Q: The target is an Rrf2 family transcriptional regulator from Planctopirus, or possibly one domain of it.

Target sequence: MKLSRKADYALRILITLAARFGESPISLSELARMNDAPKRFLEHIVLDLKSQGWIESSPGRKGGYVLAQPPEQITMGQVIRFFDGVIAPSPCVSTSAHRPCSQARLCRFRRVLLEIRNFASRYLDNMTLARLIDLDPVEDHEVFALELASGDGI

The starting design is an 80-residue minibinder: DLPALVAPHLSAANRREFRRLLRRYRRFERRARRAGRPESWEDMEEFAALYFAFFELRDRAATSPEARAVFDRFLDYLDQ

Co-folded model of the target and the binder:
Amino acid sequence: MKLSRKADYALRILITLAARFGESPISLSELARMNDAPKRFLEHIVLDLKSQGWIESSPGRKGGYVLAQPPEQITMGQVIRFFDGVIAPSPCVSTSAHRPCSQARLCRFRRVLLEIRNFASRYLDNMTLARLIDLDPVEDHEVFALELASGDGI
Amino acid sequence: DLPALVAPHLSAANRREFRRLLRRYRRFERRARRAGRPESWEDMEEFAALYFAFFELRDRAATSPEARAVFDRFLDYLDQ
């Protein structure tokens, strides 16, 4: 399960704007700089975000973009589903990018993939931008550590 | 012009990668220009892929403030 580049940078824009909800608009050039992304690419993304009513543009010298709804009203699942369709670990359990497998009727591990899909969808549909901006960044040791952090038991 | 300013700051290996990316970008740019149509999502995804490849090369290869500054000007130029 992999986010498209569009969904990835859409979420980055939305999180940036959500963290500053109620503050001054952020220009496209500032959004690009804050997110290490080309402005040309973000221009296309902001059009889609506006079409969904998630952001608004504000004209003028101090213009830019703002979140159009409270951060509690937009979920990670909504954004990913708009750009990438149904959140699924494999095409064989995706309703939006479904690719038939000749073994689908008999494939037992497809049940496991379906359950993973359902869990991911529920989790992301409850993950609001308000919750996202409160999460800590992930450190490298968390990514590369596979053992439980239970040092109290030796 | 800017490519010629970036290349001296790179190792031989990184300069070869920079030139490969430049060839990809120039082919992309020629195709997009010849098409004469508004930029599509496919065009923007190809542009983004090239931009991020250059961005990653800068992070690996531009080890001095001067090299970073020139490379950043190049990235800004691509984004125009």

How does it sit?

A: All structures and outcomes here are computed predictions, plausible but untested by experiment. The binder lays its third helix across the target's Arg5, Lys6 and Tyr9, the Asp36–Ala37–Pro38 loop, and the helix carrying Arg40, Phe41 and His44. From the binder's fourth helix, Leu78 and Asp79 hydrogen-bond to the target around Lys39 and Arg40. Each step edits the binder and is compared with the baseline, the best design so far.

Q: The first step is Trp41→Glu. The tryptophan rests against the target's Lys6, Phe41, His44 and Ile45. What happens?

A: The edit outperforms the start in silico and becomes the baseline. Glu41 forms a salt bridge with target Lys6, and binder Phe52 gains target Phe41, although binder Glu45 loses its bridge to target Arg5. Pairing with the lysine's charge probably suits this spot better than covering it with a ring.

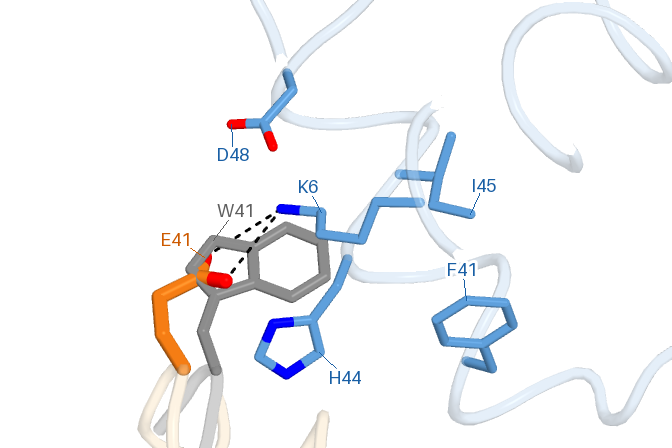
Trp41→Glu near target Lys6, Phe41 and His44, with the old side chain gray, the new one orange and target residues blue. These views use one predicted model apiece and draw its polar contacts as dashes; some don't hold up in repeat predictions, and the text doesn't count them.

Q: What about Ala48→Glu with Tyr51→Trp? The alanine touches target Phe41, and the tyrosine target Pro38.

A: The pair underperforms in silico and is dropped. Trp51 spreads over the target's loop, while Glu48 still meets target Phe41 and binder Met44 loses it. A charge against that ring may be the cost, but neither edit is isolated.

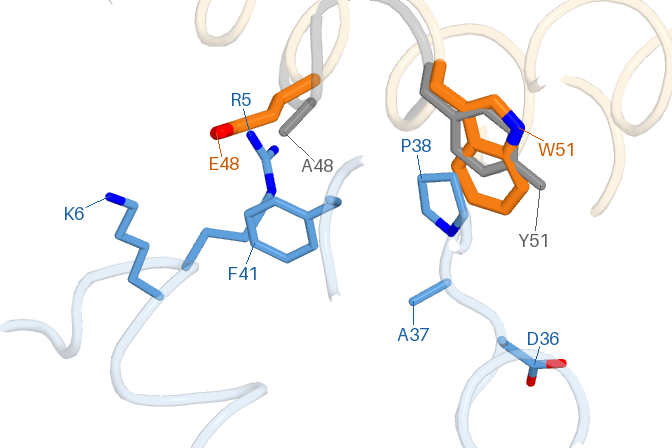
Tyr51→Trp and Ala48→Glu beside target Asp36, Ala37, Pro38 and Phe41.

Q: Next come Glu41→Gln, Phe47→Leu and Phe55→Tyr. The old residues respectively bridge to target Lys6, cover Pro38 and Arg40, and touch Asp36.

A: This set underperforms by a wide margin. Gln41 only grazes the lysine, Leu47 misses the proline, and binder Leu78 loses its hydrogen bond. Those losses seem to outweigh Tyr55's wider loop contact and new salt bridges elsewhere.

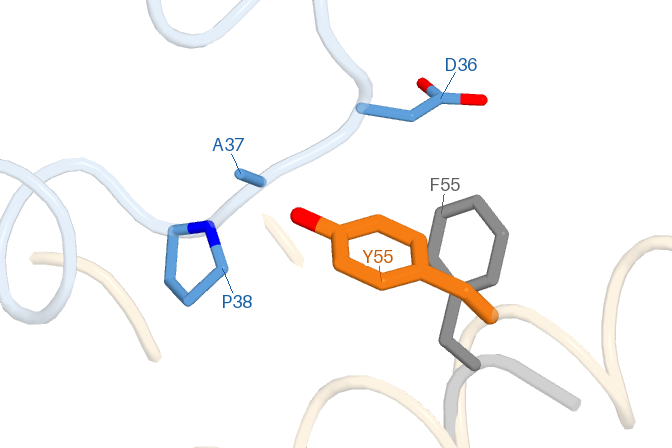
Phe55→Tyr beside target Asp36, Ala37 and Pro38.

Q: And Leu78→Ile, where the backbone hydrogen-bonds to target Arg40?

A: It ties with the baseline and is not kept. The bond persists, as one might expect when the main chain makes it.

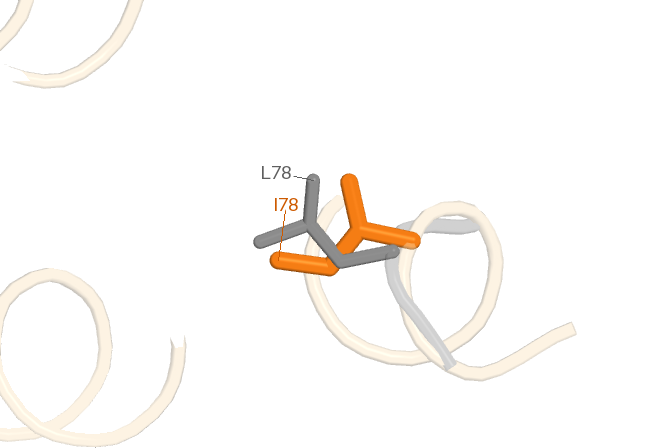
Leu78→Ile, with no target residue near enough to be drawn.

Q: Take Phe47→Trp, Tyr51→Met and Phe52→Asp. All three rings touch target Pro38, and Phe52 also reaches Arg5, Tyr9, Ala37 and Phe41.

A: In silico, the combination underperforms badly. Met51 keeps the proline, but Trp47 loses it. Asp52 trades broad packing for a salt bridge to target Arg5 and a hydrogen bond to Tyr9, probably a poor exchange on a largely nonpolar patch.

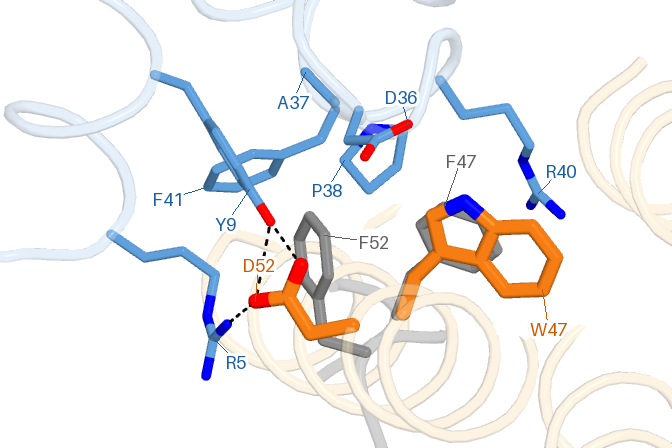
Phe52→Asp and Phe47→Trp with target Arg5, Tyr9, Pro38 and Arg40.

Q: How do Glu39→Asp and Glu41→Phe fare? The glutamates pair with target Arg40 and Lys6, respectively.

A: They underperform heavily. Asp39 retains its salt bridge, whereas Phe41 on the binder merely leans on the lysine, and binder Met44 loses target Phe41. The missing charge pair is the likelier cause.

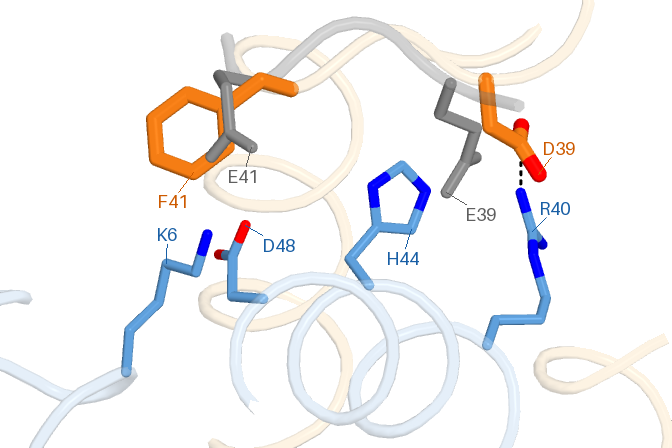
Glu39→Asp and Glu41→Phe near target Lys6, Arg40 and His44.

Q: Consider Glu39→Gln, Glu45→Leu and Ala48→Ser. Glu39 bridges to target Arg40, Glu45 has no stable partner, and Ala48 meets target Phe41.

A: The baseline stays, as this variant underperforms it. Gln39 hydrogen-bonds to the arginine, Leu45 touches target Lys6, and Ser48 stays against the ring. A hydroxyl may suit that nonpolar contact poorly, though the blame cannot be assigned.

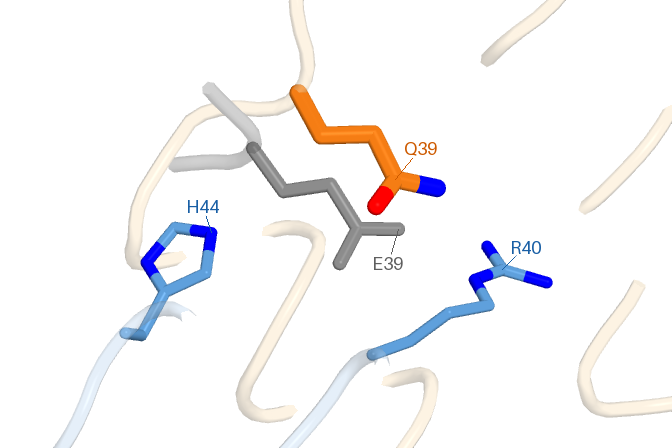
Glu39→Gln near target Arg40 and His44.

Q: What does Glu39→Ser do alone, at that same bridge to target Arg40?

A: The prediction is essentially unchanged, and the edit is left out. Ser39 only brushes target His44, so the salt bridge appears dispensable.

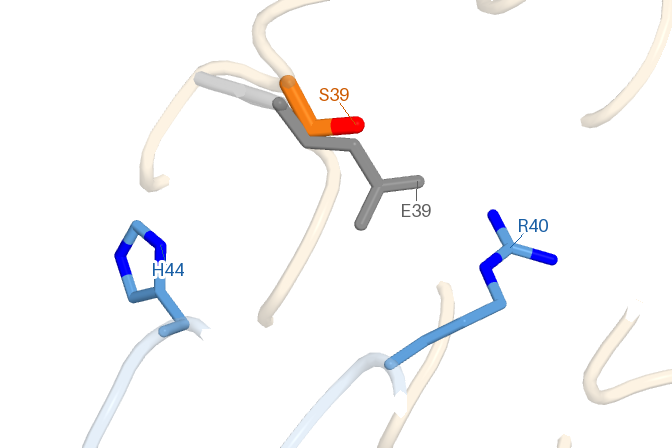
Glu39→Ser near target Arg40 and His44.

Q: Now Glu41→Lys and Phe55→Val, at the contacts with target Lys6 and Asp36?

A: Together they underperform in silico. Lys41 finds no steady partner and Val55 hardly reaches the aspartate, which binder Arg58 now pairs with. Putting a positive charge near the target's lysine plausibly contributes.

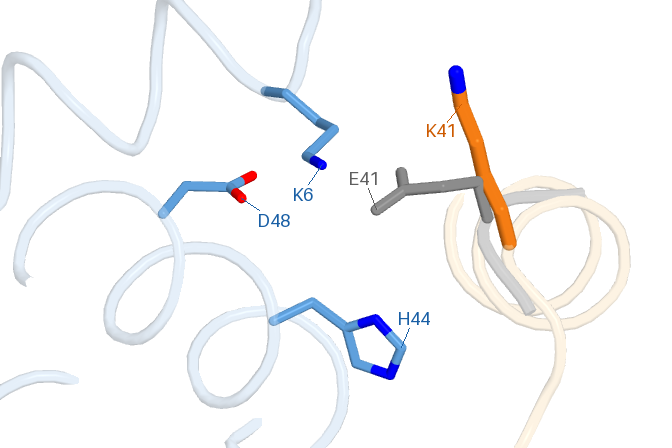
Glu41→Lys near target Lys6, His44 and Asp48.

Q: Then Ser40→Arg, Phe47→Arg and Asp79→Gly. Ser40 skims target His44, Phe47 covers Pro38 and Arg40, and Asp79 touches Pro38 and bonds to the backbone of Lys39 and Arg40.

A: The variant underperforms severely, with no reliable placement on the target. New contacts cannot be read, but adding arginines to face a basic surface while removing packing and hydrogen bonds could explain it.

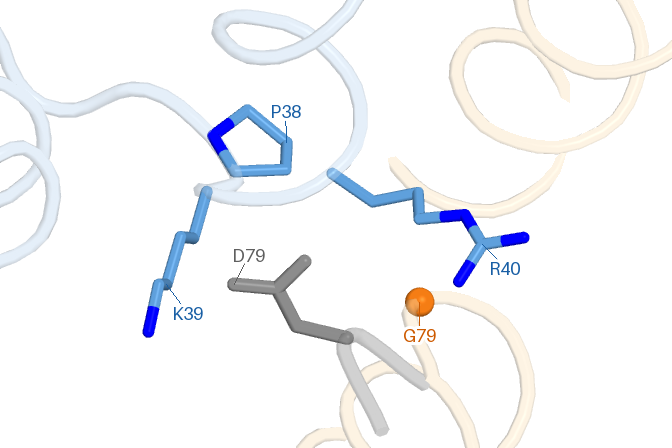
Asp79→Gly beside target Pro38, Lys39 and Arg40.

Q: What of Glu39→Met with Met44→Ile? Glu39 pairs with target Arg40, and Met44 lies against target Lys6, Phe41 and His44.

A: This pair outperforms the baseline in silico and replaces it. Met39 makes only glancing contacts, while Ile44 keeps target Phe41 and His44. The stiffer, branched side chain may fit those rings well, though the contacts do not clearly explain the gain.

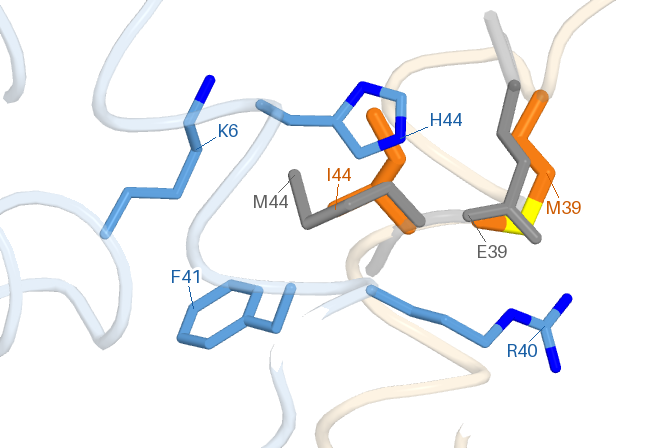
Met44→Ile and Glu39→Met near target Lys6, Arg40, Phe41 and His44.

Q: Next are Tyr25→Glu, Tyr51→Trp and Leu78→Ile. Tyr25 grazes target Arg40, Tyr51 rests on Pro38, and Leu78's backbone bonds to Arg40.

A: All three are carried forward, since the set outperforms in silico. Trp51 covers target Asp36, Ala37 and Pro38, and Ile78 keeps the bond. Glu25 has no steady contact, but binder Glu29 now bridges to target Arg40. Wider loop coverage and that bridge may both help, which hints that Ala48→Glu was the liability when Trp51 appeared earlier.

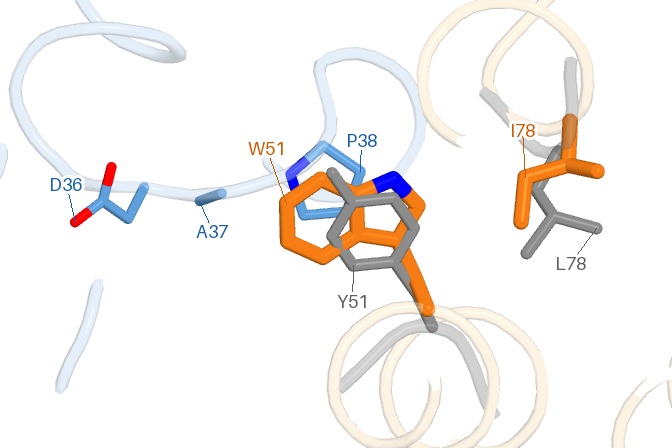
Tyr51→Trp and Leu78→Ile, with target Asp36, Ala37 and Pro38.

Q: How about Phe28→Met, Glu29→Val and Phe47→Tyr? All three old residues meet target Arg40: Phe28 faintly, Glu29 by salt bridge, and Phe47 while also covering Pro38.

A: The result underperforms sharply. Met28 loses contact, and Val29 touches the arginine without balancing its charge. Tyr47 keeps both partners, but binder Trp51 and Phe52 lose some loop contacts, suggesting a disturbed fit.

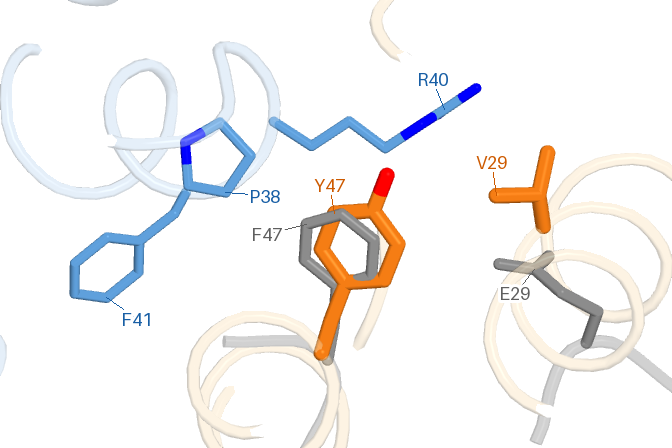
Phe47→Tyr and Glu29→Val near target Pro38, Arg40 and Phe41.

Q: And Phe52→Thr alone? The ring sits among target Arg5, Tyr9, Ala37, Pro38 and Phe41.

A: This single edit underperforms greatly in silico. Thr52 offers just a hydrogen bond to the arginine. It is apparently too small and polar to fill the space between the target's first helix and its loop.

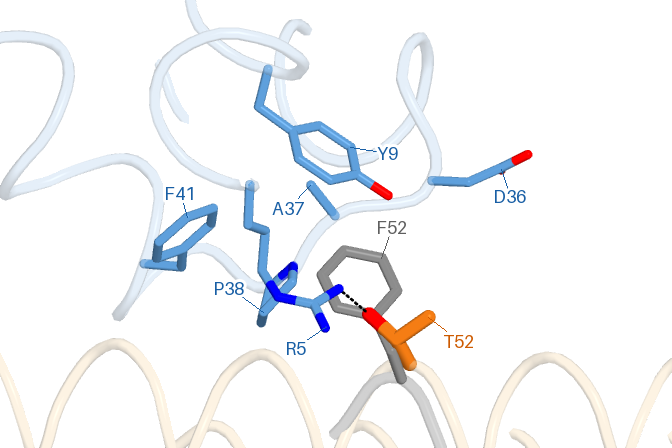
Phe52→Thr among target Arg5, Tyr9, Ala37, Pro38 and Phe41.

Q: Take Glu41→Asp, Ala49→Gly and Phe52→Val. Glu41 pairs with target Lys6, Ala49 skims Arg5, and Phe52 fills the space just described.

A: These underperform by a long way. Asp41 keeps the bridge and Gly49 still skims the arginine, but Val52 scarcely reaches target Arg5 and Tyr9. Being nonpolar seems insufficient without bulk, and glycine may also loosen the helix.

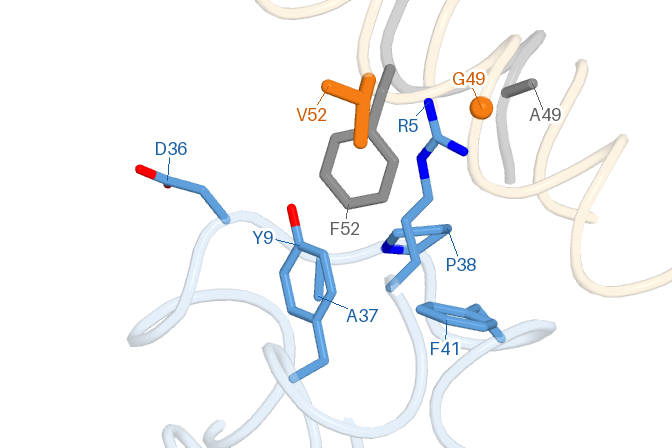
Phe52→Val and Ala49→Gly near target Arg5, Tyr9 and Phe41.

Q: What follows from Phe47→Asn, where the ring lies on target Pro38 and Arg40?

A: It underperforms the baseline drastically. Asn47 makes only faint contact with the arginine, which also loses its bonds to binder Glu29 and Ile78. The ring probably holds that side chain in place for its other partners.

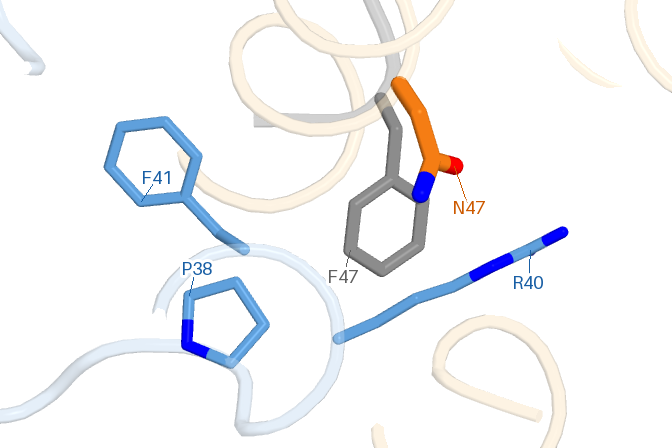
Phe47→Asn beside target Pro38, Arg40 and Phe41.

Q: And Phe47→Trp with Phe55→His, at that same site and at target Asp36?

A: The pair underperforms in silico. Both new rings keep their predecessors' partners, so the contacts leave the decline unexplained.

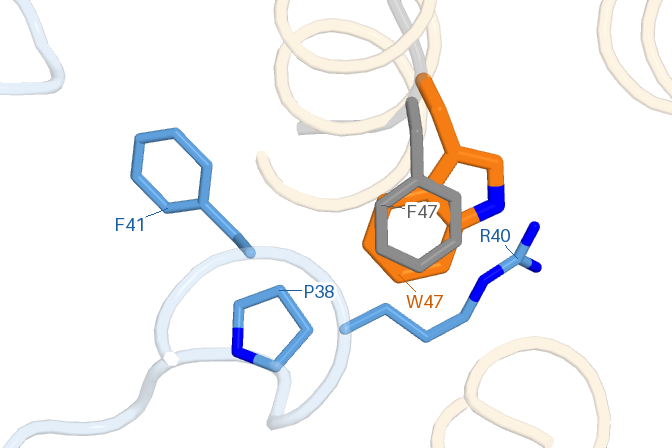
Phe47→Trp beside target Pro38, Arg40 and Phe41.

Q: What about Phe47→Asp, Phe52→Arg and Phe55→His? These rings line the target's loop, Phe47 and Phe52 at Pro38 and Phe55 at Asp36.

A: The variant underperforms steeply and cannot be docked with confidence. Charges replace two central rings, probably removing the interface's nonpolar core.

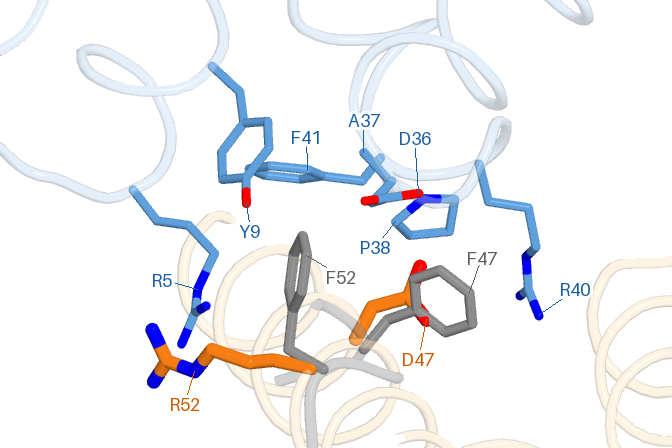
Phe52→Arg and Phe47→Asp, laid onto the earlier design's pose, near target Arg5, Tyr9, Pro38 and Arg40.

Q: Which design comes out best?

A: The one carrying Tyr25→Glu, Glu39→Met, Trp41→Glu, Met44→Ile, Tyr51→Trp and Leu78→Ile. It far outperforms the start in silico, with a confidently predicted interface.

Its sequence is: DLPALVAPHLSAANRREFRRLLRRERRFERRARRAGRPMSEEDIEEFAALWFAFFELRDRAATSPEARAVFDRFLDYIDQ

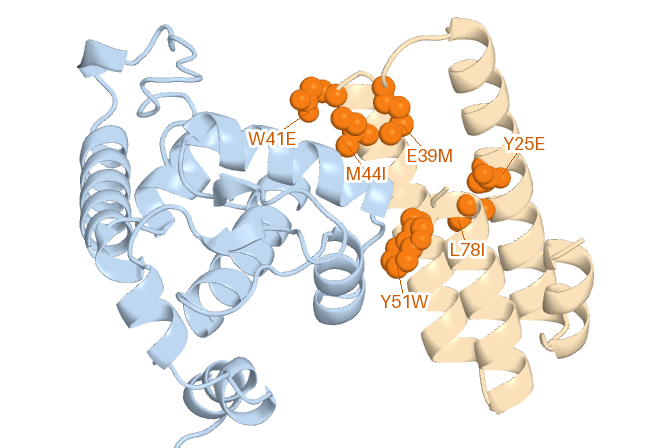
The final complex, with the target pale blue, the binder pale orange and side chains that differ from the start as orange spheres.

Q: What does this target want from a binder?

A: The predictions favor phenylalanine at binder positions 47 and 52, on the target's Pro38, with one reaching Arg40 and the other Arg5, Tyr9 and Phe41. They also favor glutamate at 41, facing target Lys6. Single edits support all three.

With less certainty, they favor Trp51 and Phe55 along the target's loop, nonpolar Ile44 and small Ala48 against target Phe41, Glu29 paired with target Arg40, and Asp79 bonded to the target's backbone. Binder position 39 needs no charge, and 78 accepts leucine or isoleucine.

The changes to avoid are small or polar replacements at 47 and 52, loss of the acid at 41, and probably added positive charge opposite the target's lysines and arginines.